# Editing an antibody against a bacterial Fur family regulator

The starting design is an antibody Fv that sits across two helices of a bacterial Fur family transcriptional regulator. Nothing here was measured: structures and binding effects alike are computational predictions.

Target: MAARKNATQPKLTDYQDRLRSAGLRSTSPRVAVLRELESATSPLSHADLVEALGEEGYDRVTIYRNLTDLTEAGLVVRADLGDHVWRFELKREEKAHQGTHPHFTCTDCGTVACLPSESVRLSSTKGAPKSVAARSVDIQLRGLCDQCG

Starting design: VH: DVQLQESGPSLVKPSQTLSLTCSVTGDLVASKVWSWIRKFPGNRLEYMGYVDNDGDAGYNPSLKSRISITRDTSKNQYYLDLNSVTTEDTATYYCANNSGGYWGQGTLVTVSA VL: DIVLTQSPATLSVTPGNSVSLSCRASQSVDFLLHWYQQKSHESPRLLIKYATKRLSGIPSRFRGRGRGTRFRLSINSVETEDFGMYFCQQVAGDLSTFGGGTKLEIK

A model of the two together, with the target as the first chain:
């Protein structure tokens, strides 16, 4: 189960405004997907959203197509963390995009955690592409989480 | 409680279009996602496609040039059209809600000259 | 295309004994897998949704397990009403696929 932020989420009208500004009609499933992605502390998979939104009665197809629409509209960023499972998170402000912070993925349960940038230090980058030395790469760690290990 | 019932021909000639209707009671076709599944002789199931709550459809790639799934929300029905059938399309056809909890009884369609 | 491989193709069991049916996916489907039972001349009946969640009215002797690519359906103390076909279905995208089925028959 993905971690959730506290109850100080944006109001419904804020989600509706974001959708309209992106050229999308405001619909209940789109608002629900945005709400879940905003309250999450790590990128969510389609399965995570099915689990979170299933009690609200949304079908897996409805969730899937909305994730596609939101990604195409630029409100959501899709990432492949190396396990053939797409994960989604809200697109941050341009300056705040987190392309350099590491992600950890559990190889057993699939849990994803965002790690602080200082959690991984690159000791030597001799012989590596310049993008590695500049830390303009995606750093992804795979292993067992504490509950699976 | 939701109930689904398939209706349509039981015999279709090769090269013709197979057209089936699913009548839904106990829920609104407009508010949910609905699917068609078929079972071939030999007990193989094939997911054919769906129509979603916006009226948009998704189709199994193996069928996409021949299949159409549509709905009529005023009649609370949704439909399957499968063009250019061959004997390999002989199967029992089911309508179902997309979550898989409710299925029609199935209708055997034989494609034969 | 996600291929689901069910094994064994046929499983013979004496009522009262327990069995385990296997479904393997060609790539990860996370927990997005359903199990169905289909008896002769009946429509498929959803037993387990999302790998482990038993539907209301399904006996507790049915238990689903697994995540990722390997899934099992266990039936403890098989009863005569349990014989028939069992199918897994992946629901990881907007389109799904079914496994080839396991026939559970009386020994």
């Amino acid at each position: 189960m993905a971690a959730r932020k506290n109850a100080t989420q944006p109001k419904l009208t804020d989600y509706q405004d974001r959708l309209r500004s992106a050229g999308l009609r405001s619909t209940s499933p789109r608002v629900a997907v945005l709400r879940e992605l905003e309250s999450a502390t790590s990128p969510l998979s389609h399965a995570d959203l099915v689990e979170a939104l299933g009690e609200e009665g949304y079908d897996r197809v409805t969730i899937y197509r909305n994730l596609t629409d939101l990604t195409e509209a630029g409100l959501v960023v899709r990432a492949d963390l190396g396990d053939h499972v797409w994960r989604f998170e809200l697109k941050r402000e341009e300056k705040a995009h987190q392309g350099t912070h590491p992600h950890f993925t559990c190889t057993d349960c699939g849990t994803v955690a965002c790690l602080p940038s200082e959690s991984v230090r690159l000791s030597s980058t001799k012989g590596a592409p310049k993008s590695v030395a500049a830390r303009s790469v995606d750093i992804q760690l795979r292993g067992l989480c504490d509950q699976c290990g | 409680d939701v109930q689904l019932q398939e209706s349509g021909p039981s015999l279709v000639k090769p090269s013709q279009t197979l057209s089936l209707t699913c009548s839904v009671t106990g829920d609104l076709v407009a508010s949910k996602v609905w699917s068609w599944i078929r079972k071939f002789p030999g007990n193989r199931l094939e997911y054919m496609g769906y129509v979603d709550n916006d009226g948009d459809a998704g189709y199994n790639p193996s069928l996409k040039s021949r299949i159409s799934i549509t709905r009529d929300t005023s009649k609370n029905q949704y439909y399957l059209d499968l063009n250019s059938v061959t004997t390999e399309d002989t199967a029992t056809y089911y309508c179902a809600n997309n979550s898989g909890g409710y299925w029609g009884q199935g209708t055997l369609v034989t494609v034969s000259a | 295309d996600i291929v689901l491989t069910q094994s064994p193709a046929t499983l013979s069991v004496t009522p009262g004994n327990s069995v385990s049916l296997s479904c393997r996916a060609s790539q990860s489907v996370d927990f997005l897998l359903h199990w169905y039972q289909q008896k002769s001349h009946e429509s498929p009946r959803l037993l387990i949704k999302y790998a482990t969640k038993r539907l209301s009215g399904i006996p507790s002797r049915f238990r689903g397990r697994g995540r990722g690519t390997r899934f099992r359906l266990s039936i403890n103390s098989v009863e005569t009403e349990d014989f028939g076909m069992y199918f897994c279905q992946q629901v990881a995208g907007d389109l799904s696929t079914f496994g080839g089925g396991t026939k559970l028959e009386i020994k």

HC and LC mark the antibody's heavy and light chains, and residues without a prefix belong to the target. Numbering is sequential along each chain.

LC F31, LC L32 and LC Y50 cover the helical patch of A47, V50 and E51. On the other helix, HC V33 and HC Y50 rest against V61, HC D52 pairs with R65, and the CDR-L3 backbone hydrogen-bonds to R60. Each mutant is compared with the parent, the best design so far.

## LC L32→V

What does shortening this CDR-L1 leucine do?

Prediction: The calculation strongly disfavors it. Leucine lies against A47 and V50, whereas the mutant cannot be placed reliably. Valine's branch beside the backbone may fit poorly here.

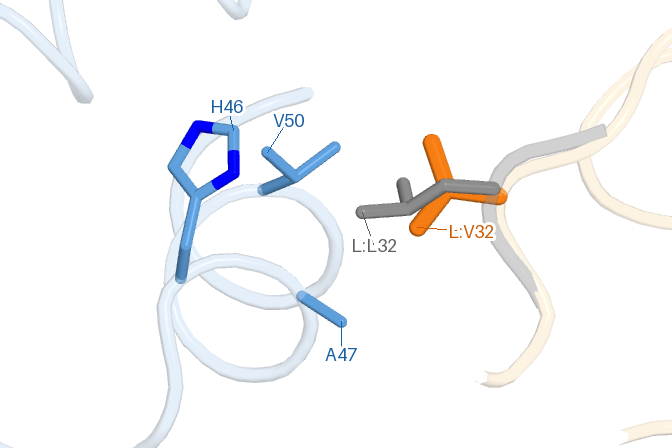
LC L32→V overlaid on the parent's pose near H46, A47 and V50, with the old side chain gray, the new orange and target residues blue. Each close-up shows one of several predicted models, with close polar atoms joined by dashes; the description keeps to bonds found in a majority of the models.

## HC N98→D

How does a negative charge fare in CDR-H3?

Prediction: The mutant outperforms in silico and becomes the parent. Asparagine hydrogen-bonds to D59, while the similarly sized aspartate forms a salt bridge with R60. That charge pairing probably explains the gain.

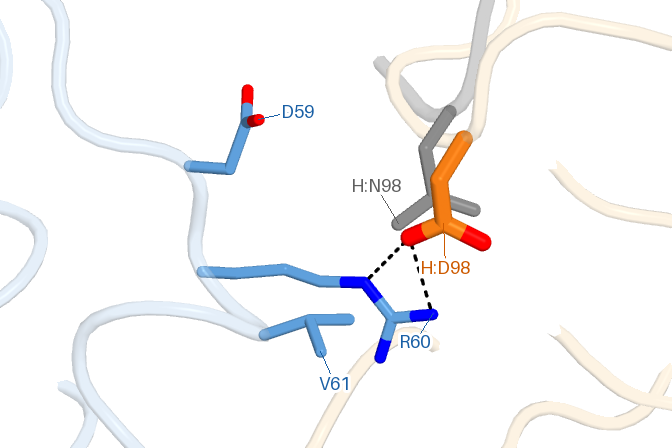
HC N98→D beside D59, R60 and V61.

## HC G101→I / LC Y50→F

What if CDR-H3 gains bulk while CDR-L2 sheds a hydroxyl?

Prediction: The pair is expected to help, and both edits carry forward. HC 101 has no consistent target contact before or after, and LC F50 meets V50 as tyrosine does. Elsewhere, the HC V33 backbone gains a hydrogen bond to D59. Neither edit can be credited alone.

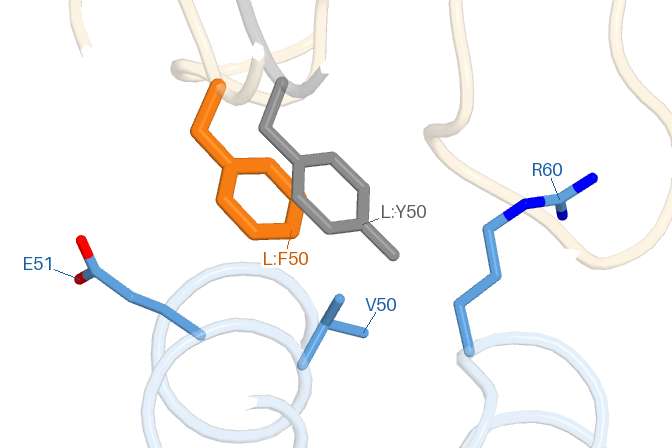
LC Y50→F near V50, E51 and R60.

## LC F31→K

What follows when lysine replaces a CDR-L1 ring?

Prediction: The edit is predicted to be tolerated, with no clear gain, so the parent stays. Lysine keeps the ring's contacts with A47 and E51 and adds a salt bridge to E51. The cost of stripping water from both charges may offset their attraction.

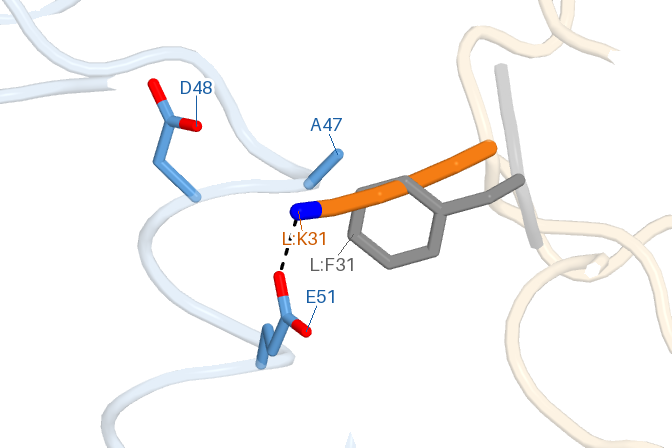
LC F31→K beside A47, D48 and E51.

## HC Y50→S / LC L32→E / LC F50→V

What if rings in CDR-H2 and CDR-L2 go, and CDR-L1 gains an acid?

Prediction: The mutant underperforms badly in silico. The parent's residues cover V61, R65, A47 and V50, but no dependable arrangement emerges for their replacements. Lost aromatic surface and a charge against a nonpolar patch are both plausible causes.

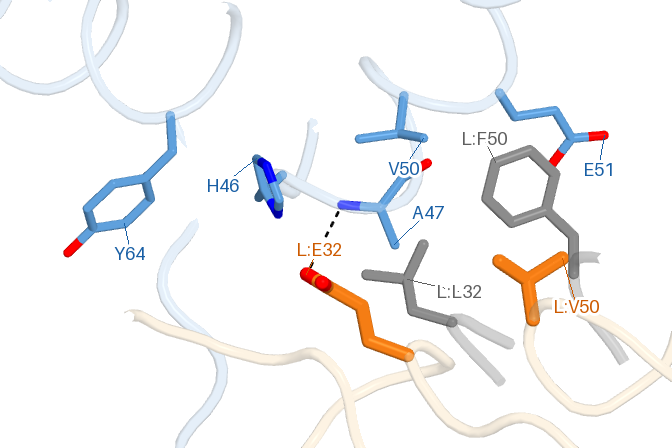
LC L32→E / LC F50→V near A47, V50 and E51.

## HC Y50→P / HC A57→E / HC D98→S

How do proline and glutamate in CDR-H2 combine with serine in CDR-H3?

Prediction: They are predicted to be highly damaging. HC 50 leaves V61 and R65 and only grazes D59, HC 57 loses its faint touch on R65, and HC 98 gives up the R60 salt bridge. The antibody shifts, also separating HC D52 from R65.

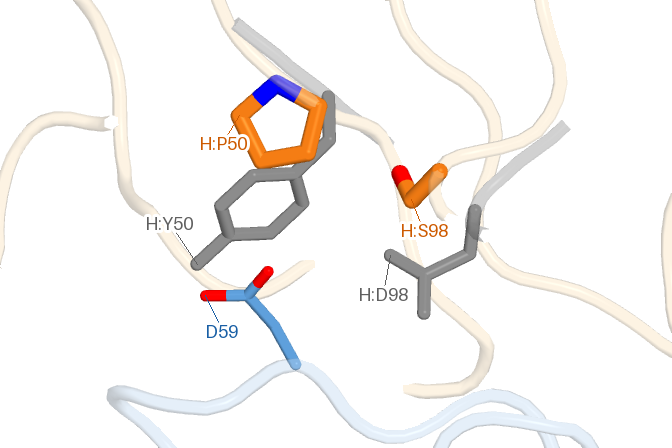
HC D98→S / HC Y50→P near D59, with the parent overlaid on the new pose.

## HC D54→T / LC L32→I

What comes of removing a CDR-H2 acid and swapping leucine for its isomer?

Prediction: The pair is heavily disfavored by the calculation. In the parent, HC D54 merely brushes R25, while LC L32 contacts A47 and V50. The mutant's placement is uncertain. Isoleucine branches like valine, making it a suspect, though the edits are not separated.

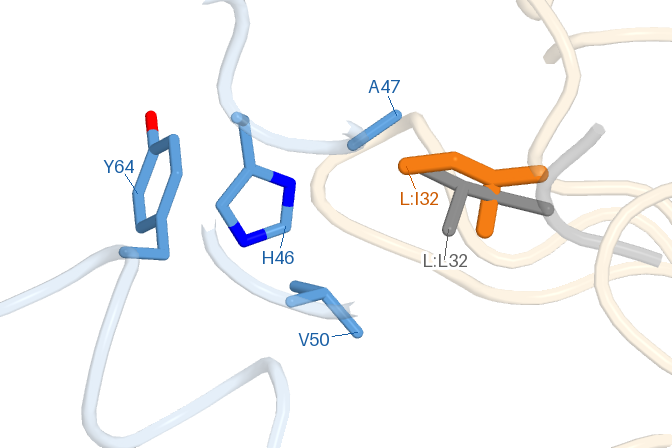
LC L32→I near H46, A47, V50 and Y64.

## LC L32→A / LC D94→E

What about trimming that leucine to alanine while lengthening a CDR-L3 acid?

Prediction: The mutant comes out about level in silico and is not kept. Alanine loses V50 and scarcely reaches A47. Glutamate retains the backbone bond to R60 and contact with Y64, but loses V61. Leucine's bulk appears dispensable, at least in this pairing.

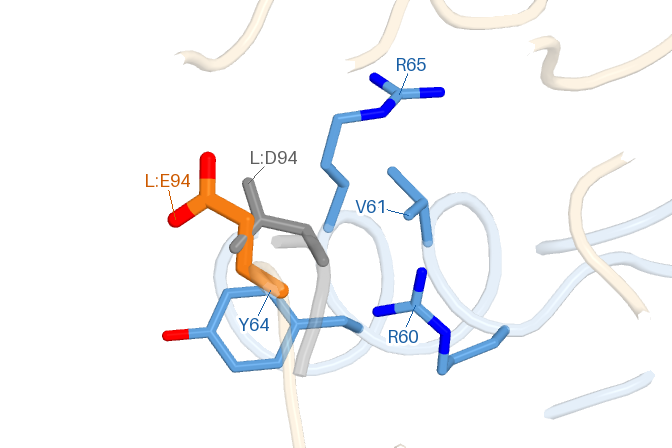
LC D94→E beside R60, V61, Y64 and R65.

## LC L32→T

Does a small polar residue suit this position?

Prediction: Threonine is expected to hurt. It keeps A47 and loses V50. Since alanine also loses V50, a likelier cause is the beta-carbon branch that threonine shares with valine and isoleucine.

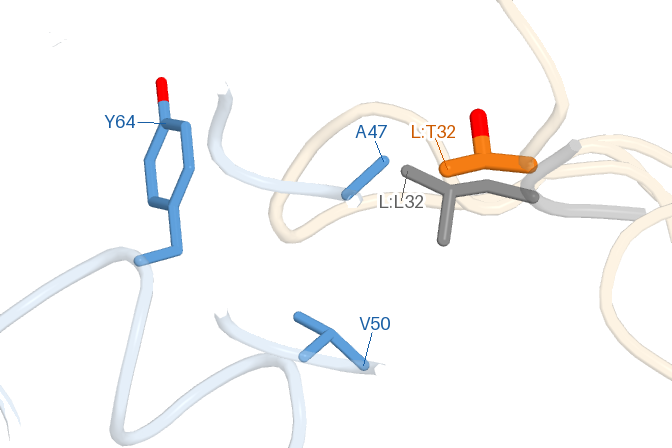
LC L32→T near A47, V50 and Y64.

## HC D98→E / LC L32→E / LC G93→P

How do glutamates in CDR-H3 and CDR-L1 fare with proline in CDR-L3?

Prediction: The calculation sharply disfavors them. HC D98 and the LC G93 backbone both hold R60 in the parent, and LC L32 covers nonpolar surface. Without a trustworthy mutant structure, extra length, misplaced charge and a constrained backbone all remain possible causes.

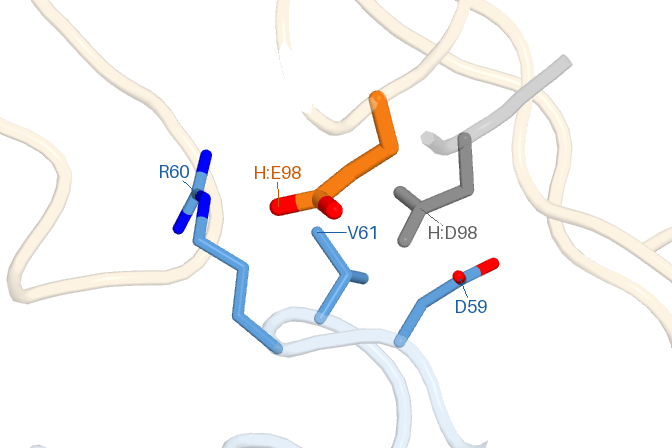
HC D98→E near D59, R60 and V61.

## LC F31→Y / LC L32→Y / LC G93→Q

What do neighboring CDR-L1 tyrosines and a CDR-L3 glutamine bring?

Prediction: They are expected to hurt greatly. LC 31 lets go of A47 and E51, while LC 32 trades V50 for H46 and hydrogen-bonds to the A47 backbone. LC Q93 keeps the backbone bond to R60 and adds Y64. Despite the new contacts, the larger residues may crowd the loops.

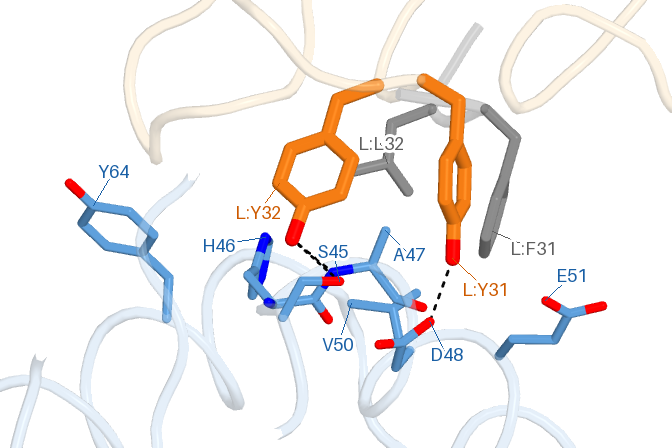
LC L32→Y / LC F31→Y near H46, A47, V50 and E51.

## LC K53→H

What happens when histidine replaces this CDR-L2 lysine?

Prediction: The edit is predicted to be severely damaging. Lysine forms salt bridges with E51 and E55, whereas histidine makes no lasting contact. Being shorter and mostly uncharged, it probably cannot serve this acidic patch.

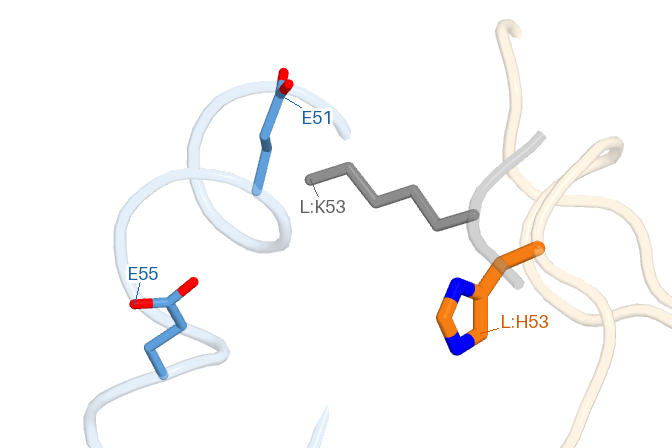
LC K53→H beside E51 and E55.

## LC F31→K / LC D94→Y / LC L95→I

How does the CDR-L1 lysine fare alongside tyrosine and isoleucine in CDR-L3?

Prediction: The calculation favors this mutant, which becomes the parent. LC K31 again keeps A47 and pairs with E51, and LC 95 loses a marginal touch on R60. LC Y94 preserves aspartate's contacts, leans on R65 and hydrogen-bonds to the Y64 and R65 backbones. Elsewhere, HC Y50 releases R65, and framework residue LC R67 reaches C109. Tyrosine is a plausible contributor, since lysine alone changes little, but it is never tested separately.

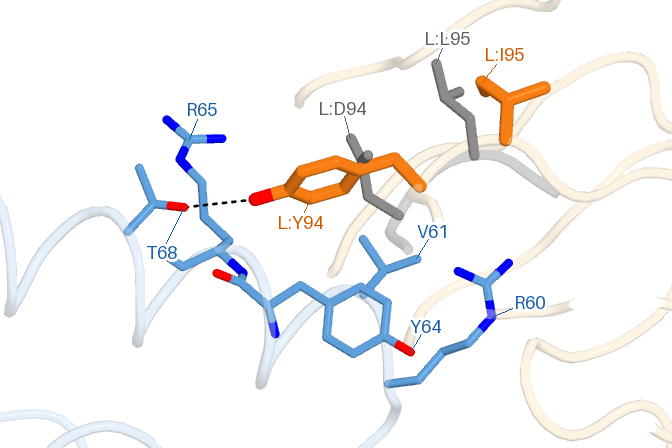
LC D94→Y / LC L95→I near R60, V61, Y64 and R65.

## HC V33→A / LC A92→F

What if a CDR-H1 side chain shrinks while one in CDR-L3 grows?

Prediction: The mutant underperforms in silico. HC 33 keeps D59 but loses V61. LC 92 goes from skimming Y64 to bonding with it through the backbone, and LC R67 loses C109 and G110. Either loss could matter.

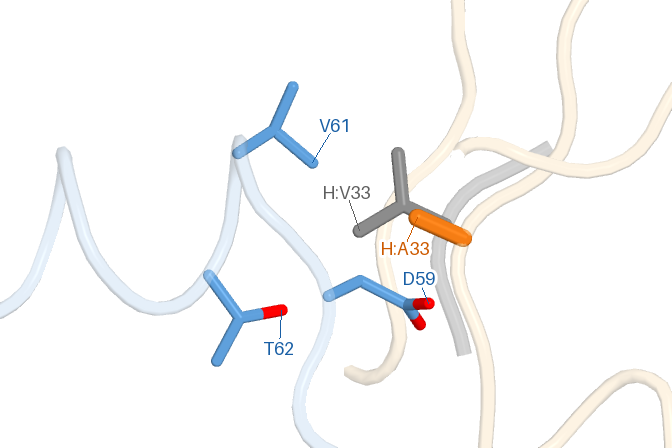
HC V33→A beside D59, V61 and T62.

## HC D98→S

What does serine do here on its own?

Prediction: It is disfavored by the calculation. Serine hydrogen-bonds to D59, as the original asparagine does, but forfeits the R60 salt bridge and bonds to the R60 and V61 backbones. These apparently outweigh aspartate's repulsion from D59.

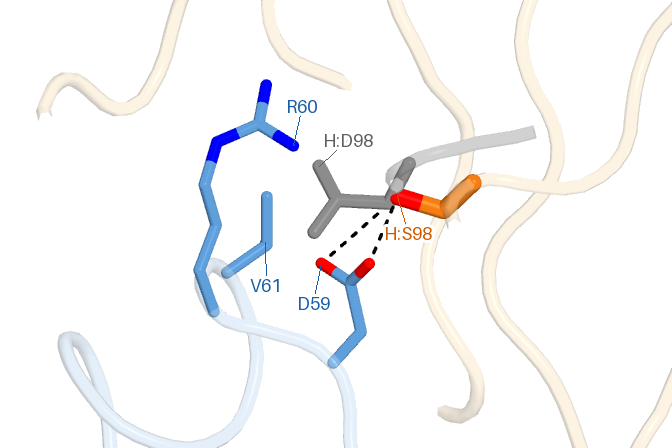
HC D98→S beside D59, R60 and V61.

## What this target wants

The best design carries HC N98→D / HC G101→I / LC F31→K / LC Y50→F / LC D94→Y / LC L95→I. It far outperforms the start in silico, with moderate confidence in its modelled interface.

Final design: VH: DVQLQESGPSLVKPSQTLSLTCSVTGDLVASKVWSWIRKFPGNRLEYMGYVDNDGDAGYNPSLKSRISITRDTSKNQYYLDLNSVTTEDTATYYCANDSGIYWGQGTLVTVSA VL: DIVLTQSPATLSVTPGNSVSLSCRASQSVDKLLHWYQQKSHESPRLLIKFATKRLSGIPSRFRGRGRGTRFRLSINSVETEDFGMYFCQQVAGYISTFGGGTKLEIK

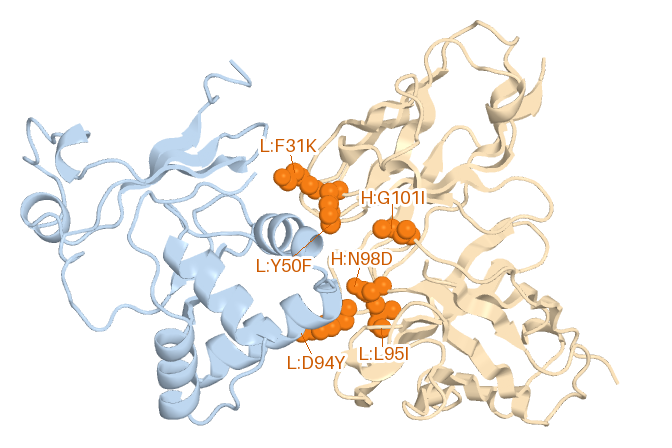
The final complex, with the target pale blue, the binder pale orange and side chains that differ from the start as orange spheres.

The predictions favor matched charges, most clearly aspartate at HC 98 for R60 and lysine at LC 53 for the acidic patch around E51. In the model, HC D52 and HC D56 also pair with R65, and LC K31 with E51.

Around these charges, they favor nonpolar and aromatic cover: leucine at LC 32 on A47 and, on evidence from combined edits only, a ring at LC 50 on V50, HC V33 and HC Y50 on V61, and tyrosine at LC 94 along Y64 and R65.

They argue against removing the charge at HC 98 or LC 53, and against beta-branched residues at LC 32. Glutamate or tyrosine at LC 32 and proline at HC 50 or LC 93 also warrant caution, though each appears only alongside other edits.